A methionine on a helix, flanked by an arginine and a tyrosine, marks the binding site on this bacterial tetratricopeptide repeat protein. The binder is a nanobody. All structures and effects on binding here come from computation, not experiment.

Target: MPSSDLTARMYFDQGQTAFTRGDYSGAEEYFKKAVEKDPQYHEAHRFLAESFEKQGFAHRARNAWERLHRITRDTAEQAEIKKRIDAL

Starting nanobody: DVQLVESGGGLVQAGGSLGLSCAASGTIIRIGAMGWYRQAPGKQREMVATSFQTGSPIYADSAKGRFTISRDNAKNTVYLQMNSLKPEDTAVYYCNYLIMPSIDDFEQYWGQGTQVTVSS

Here is the predicted structure of the unmutated complex.
């Protein structure tokens, strides 16, 4: 679910660019800024968690997935997130 | 530097349609948002629509359902299709290019504006 906050969207786009080229540390920094600007930014939370996983930071990835789980209403998505948390 | 060139403004009857375009040129290597703002006489400049690299655009409430922003990244061009125009849409429309050269550092570039006048 995309944000309606202009600044959060700019951070997210930068994070995705970094993520796509394998700069997961840089991507993490941008996605943190995106969720700071819009705490309800589902996709930014998801990519933040993915960025931690790509870096091998399992504890941080779990925390990020748990934050996404708390703001998620869709039952199928909640179950998917739970699986990601349990696998860490 | 970035230069923005708008076109497509003019005089149109209420209920009519108008398409705006804005081409960006210069140093356009950075990921950026492109959009349209407008300023009516005696009012502050306000966002109308903004397109992003990914995901759906953002629209002002006054534009939703009537205006459509689209973007051609290969041409560095943004378009605004305006339908069901009202006299209240009369304004100078400005193209905007927003970039982030580094984290927490935002830069904006503006076009010179194109007049849209909607007569009743």

Numbering is sequential along each chain, not by an antibody scheme. Mutations are always in the nanobody, and each mutant is built from and compared with the working design, the best so far.

Does S56→E improve binding? S56, in CDR2, makes a backbone hydrogen bond with target R9.

Prediction: No, binding is on a par. Glutamate keeps that bond but forms no salt bridge, so its charge seems to add little. S56 stays.

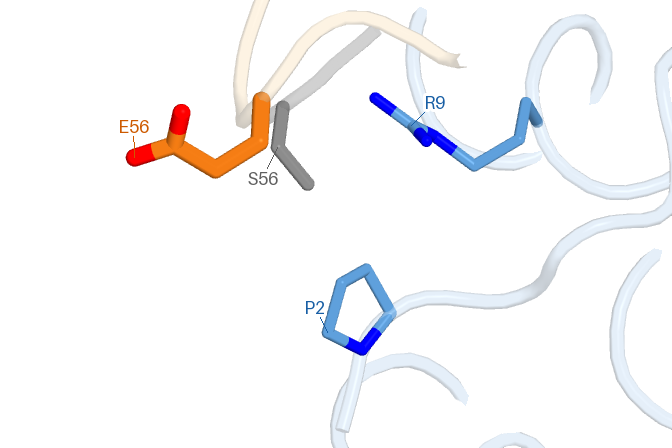
S56→E near target P2 and R9, with the old side chain gray, the new one orange and target residues blue. Dashes in these pictures mark polar contacts in a single prediction; the text goes by what most predictions agree on, which may be fewer bonds.

Would T54→R + P57→T + I58→M + L98→H make a better binder? In CDR2, T54 hydrogen-bonds with target R9 and D13, P57 has no steady partner, and I58 rests on target S4. In CDR3, L98 lies against target M10.

Prediction: Yes, an improvement. R54 spans target D13 and Q16 and hydrogen-bonds to T17, while T57 makes a backbone hydrogen bond with target R9. M58 adds contact with target R9, and H98 with L6. Broader coverage of the helix probably helps, though no single mutation can take the credit. All four enter the working design.

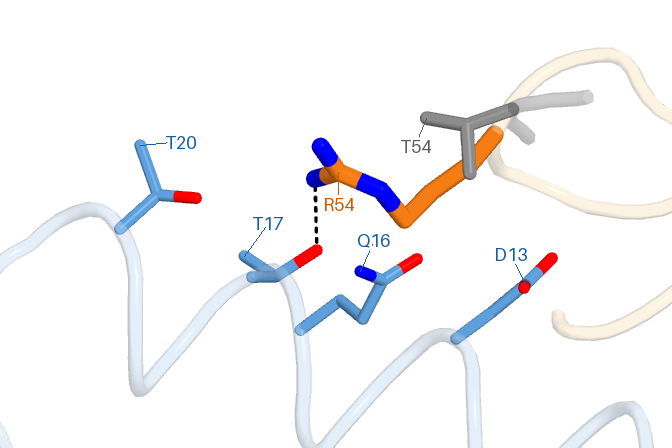
T54→R near target D13, Q16, T17 and T20, with the old binder laid onto the new pose.

Is A33→V harmful or helpful? A33, in CDR1, sits against target M10.

Prediction: Harmful, apparently. Valine still touches M10, but binder F52 no longer does, and Q53 loses its hydrogen bond to target Q14. The branched side chain may crowd a snug spot.

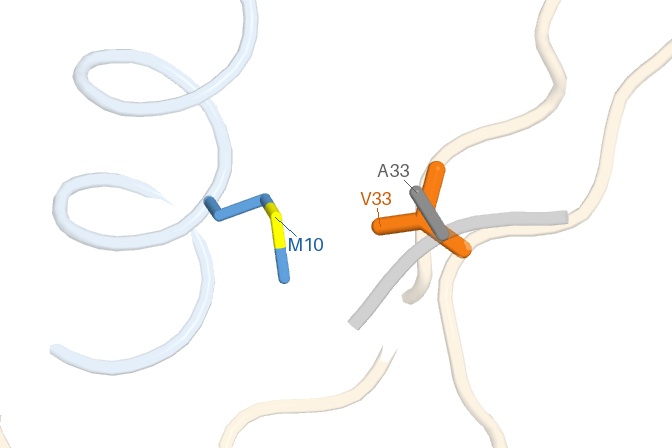
A33→V beside target M10.

Is binding stronger with I28→S + R54→S + T57→P + M58→K? I28, in CDR1, has no steady partner. R54 covers target D13, Q16 and T17, T57 bonds with target R9, and M58 touches target S4 and R9.

Prediction: No, it declines sharply. S54 bonds with target R9 and D13 but misses Q16 and T17. Proline, which lacks a backbone NH, loses the bond at 57, and K58 contacts only target S4. The shrunken CDR2 footprint is a likely cause.

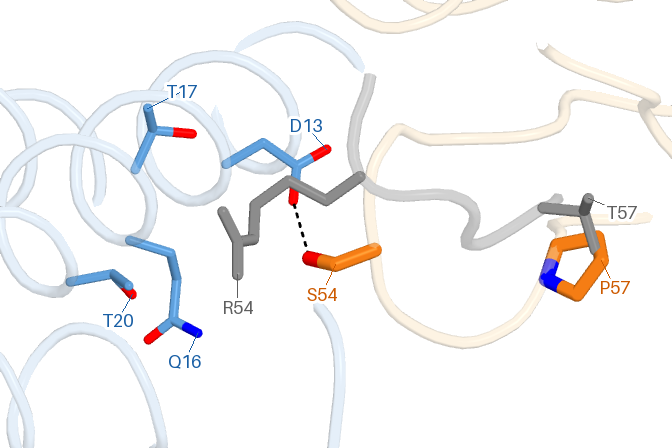
R54→S + T57→P, with target D13, Q16, T17 and T20.

Would switching to R30→K + F52→Y + I103→V + D104→G pay off? In CDR1, R30 contacts target Q14 and Y30, and in CDR2, F52 lies across target L6, R9 and M10. In CDR3, I103 meets target Y11, E29, Y30 and K33, and D104 forms a salt bridge with that lysine.

Prediction: No, a major setback. No reliable binding arrangement emerges, so contacts cannot explain it. Glycine cannot make the salt bridge, and tyrosine brings a hydroxyl to a largely greasy patch, but either explanation is a guess.

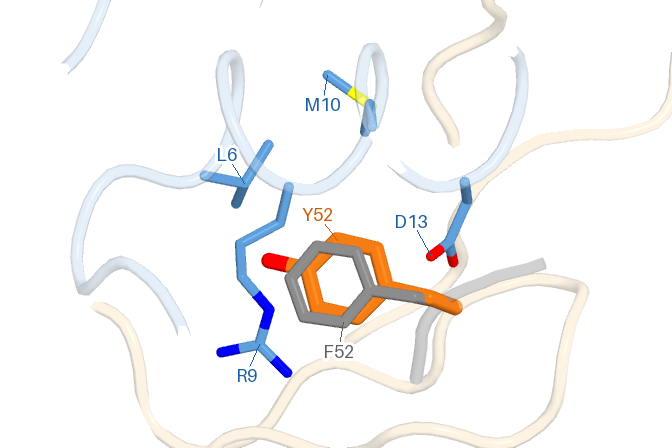
F52→Y laid onto the earlier design's pose, with target L6, R9, M10 and D13.

Does R30→I + R54→S + T57→A + M58→K help or hurt? R30 reaches target Q14 and Y30, while the three CDR2 residues cover target S4, R9, D13, Q16 and T17.

Prediction: It appears to hurt badly. I30 and A57 find no steady partners, S54 only grazes target D13, and K58 shifts to target L6. Even without proline at 57, CDR2 seems to lose much of its grip.

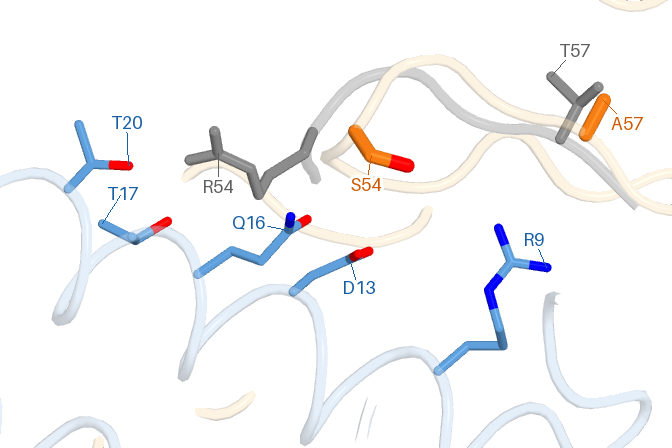
R54→S + T57→A, with target R9, D13, Q16, T17 and T20.

Does R54→K alone improve binding? The arginine lies along target D13 and Q16, with hydrogen bonds to D13, through backbone, and T17.

Prediction: No, binding declines. Lysine merely rests against D13. Positive charge is apparently not enough, and arginine's longer reach and flat, hydrogen-bonding tip probably suit this polar stretch.

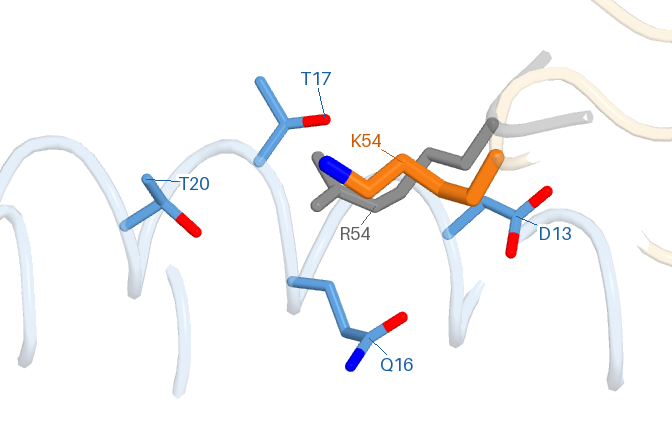
R54→K near target D13, Q16, T17 and T20.

Would R30→F be an upgrade? Binder R30 touches target Q14 and hydrogen-bonds to target Y30.

Prediction: No, a lateral change. Phenylalanine makes no lasting contact, which suggests that the arginine's contacts are dispensable. The working design keeps R30.

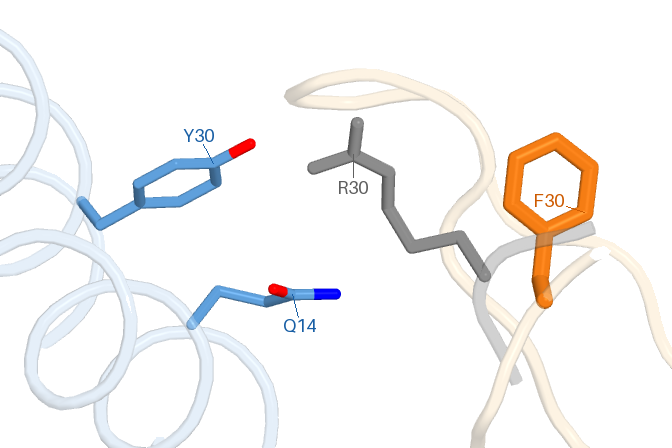
R30→F, with target Q14 and Y30.

Is R54→S + T57→A + M58→K + F106→L helpful or harmful? The CDR2 trio runs from target S4 to T17, and F106, in CDR3, covers target T7, M10 and Y11.

Prediction: Very harmful, apparently. S54 bonds only with target D13, A57 and K58 just brush the surface, and L106 retains only target M10. Replacing 54, 57 and 58 together again looks costly, which obscures the leucine's own effect.

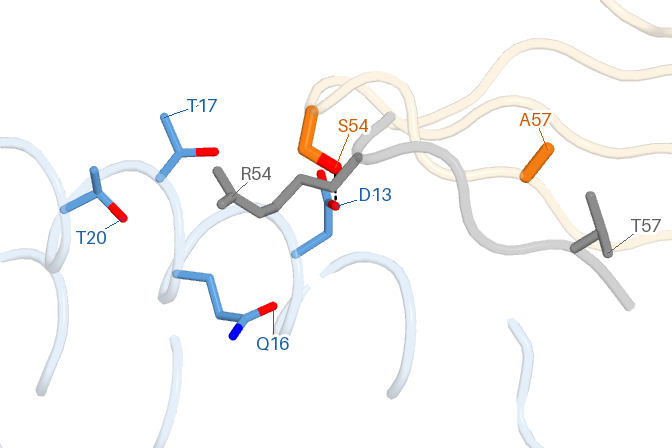
R54→S + T57→A beside target D13, Q16, T17 and T20.

Does F106→I tighten binding? The aromatic ring rests on target T7, M10 and Y11.

Prediction: Yes, binding improves. Isoleucine keeps M10 and Y11 and gives up T7, so the contacts alone do not explain the gain. A compact hydrophobic side chain may simply fit better. I106 joins the working design.

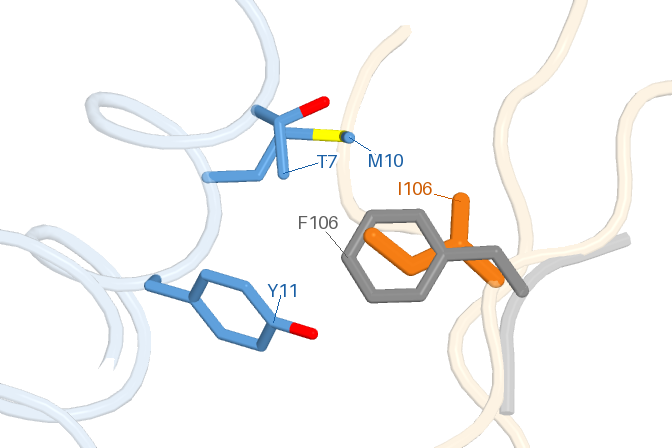
F106→I against target T7, M10 and Y11.

Would I31→E give a better binder? I31, in CDR1, only skims target Q14.

Prediction: No, a setback. Glutamate finds no steady partner, and binder Q53 loses its backbone hydrogen bond with target D13. An unpaired charge may unsettle the neighboring loops.

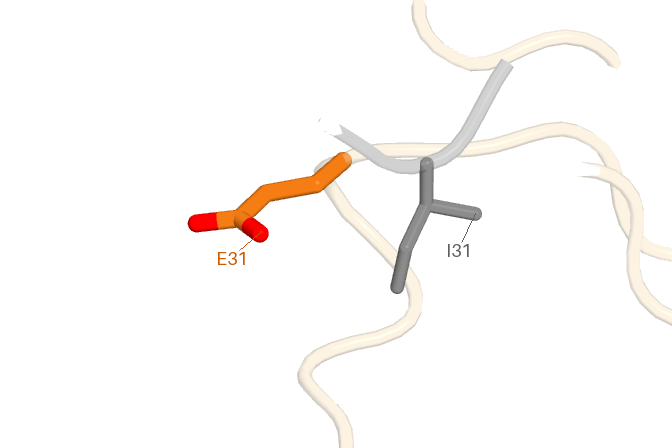
I31→E, with no target residue close enough to draw.

Does R30→I + F52→W + S56→E + I103→L hurt or help? R30 touches target Q14, F52 covers target L6, R9 and M10, and S56 bonds with that R9. I103 meets target Y11, E29, Y30 and K33.

Prediction: It seems to hurt greatly. E56 gains a salt bridge with target R9 and I30 reaches target M10, but W52 loses M10, and L103 has only a backbone hydrogen bond with target Y30. The lost packing probably outweighs the new charge pair.

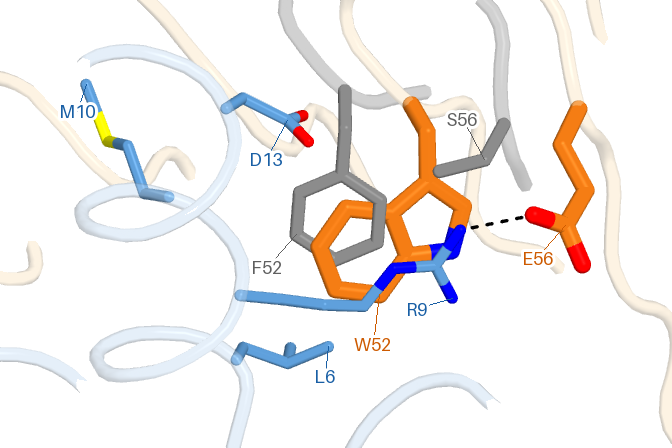
F52→W + S56→E, with target L6, R9, M10 and D13.

Is binding improved by A33→L + F52→Y + S56→R + I106→L? A33, F52 and I106 all contact target M10, and S56 hydrogen-bonds to target R9.

Prediction: No, it falls steeply. The model finds no trustworthy placement for this mutant. Crowding around M10 and repulsion between R56 and target R9 are plausible but unconfirmed causes.

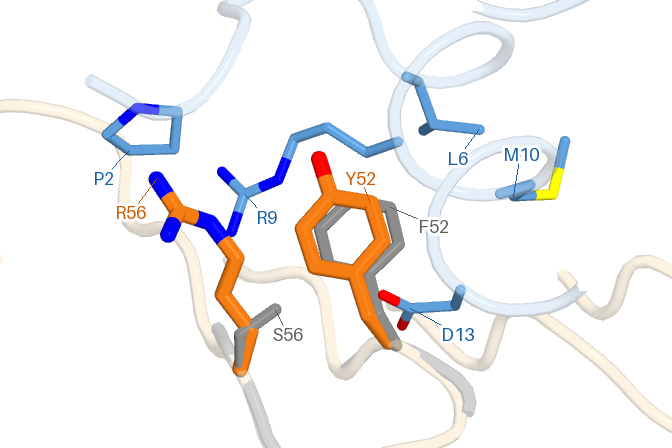
F52→Y + S56→R laid onto the earlier design's pose, with target P2, L6, R9, M10 and D13.

Would G32→P + A33→T + D104→E + I106→L be a step forward? In CDR1, G32 grazes target M10 and A33 sits against it. D104 pairs with target K33, and I106 touches target M10 and Y11.

Prediction: No, a step back. E104 preserves the salt bridge and T33 still meets M10, but P32 has no steady contact and L106 loses Y11. Poorer fit around the methionine may be responsible.

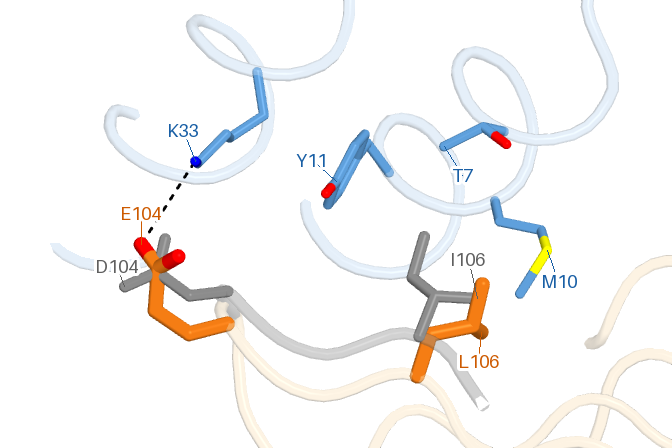
I106→L + D104→E, with target T7, M10, Y11 and K33.

Is R30→S + G32→D + T50→S + T57→S harmful or helpful? R30 touches target Q14, G32 and CDR2's T50 lightly brush target M10 and L6 respectively, and T57 bonds with target R9.

Prediction: Severely harmful, apparently. With no dependable complex to inspect, the cause is uncertain, although aspartate would put a charge beside the hydrophobic M10.

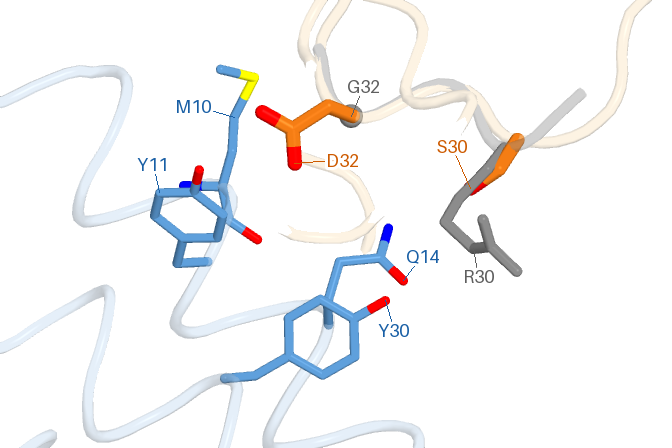
G32→D + R30→S laid onto the earlier design's pose, with target M10, Y11, Q14 and Y30.

Does G32→I strengthen binding? Glycine, with no side chain, makes only glancing contact with target M10.

Prediction: Yes, binding improves. Isoleucine nestles against target M10 and Q14, probably filling an empty space with nonpolar surface, even as binder R30 loses Q14. I32 joins the working design.

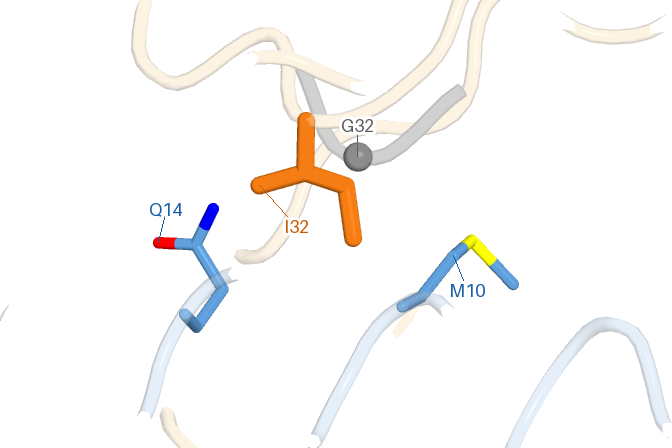
G32→I beside target M10 and Q14.

The best design overall carries G32→I + T54→R + P57→T + I58→M + L98→H + F106→I. It has a confidently modelled interface and is predicted to bind far better than the starting nanobody.

Final nanobody: DVQLVESGGGLVQAGGSLGLSCAASGTIIRIIAMGWYRQAPGKQREMVATSFQRGSTMYADSAKGRFTISRDNAKNTVYLQMNSLKPEDTAVYYCNYHIMPSIDDIEQYWGQGTQVTVSS

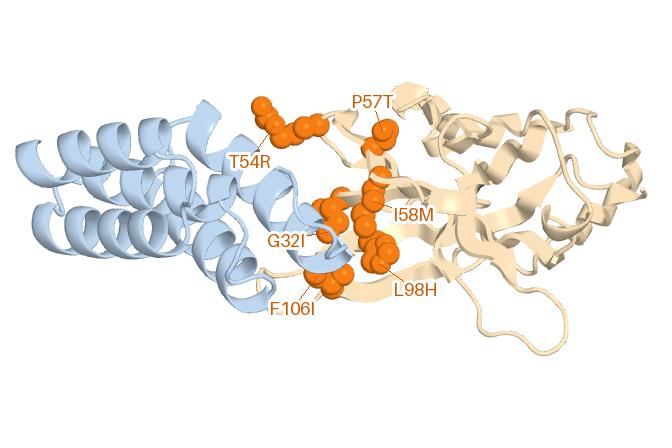
The final complex, with the target pale blue, the binder pale orange and side chains that differ from the start as orange spheres.

The predictions favor a close-fitting, mostly hydrophobic collar around target M10: isoleucine at binder positions 32 and 106, a small alanine at 33 and phenylalanine at 52, with H98 alongside. In CDR2, they favor arginine at 54 for target D13, Q16 and T17. It is supported by Q53 bonding with target D13 and Q14, T57 with target R9, and M58 lying across target S4, L6 and R9. In CDR3, the favored design sets hydrophobic M100 and I103 against target Y11 and Y30, and acidic D104 against target K33, though none is tested alone. Binder positions 30 and 56 each tolerate the one replacement tried singly.

The predictions argue against valine at 33, lysine at 54, glutamate at 31, and replacing 54, 57 and 58 together. Larger rings at 52 and aspartate or proline at 32 also look risky, but appear only alongside other mutations.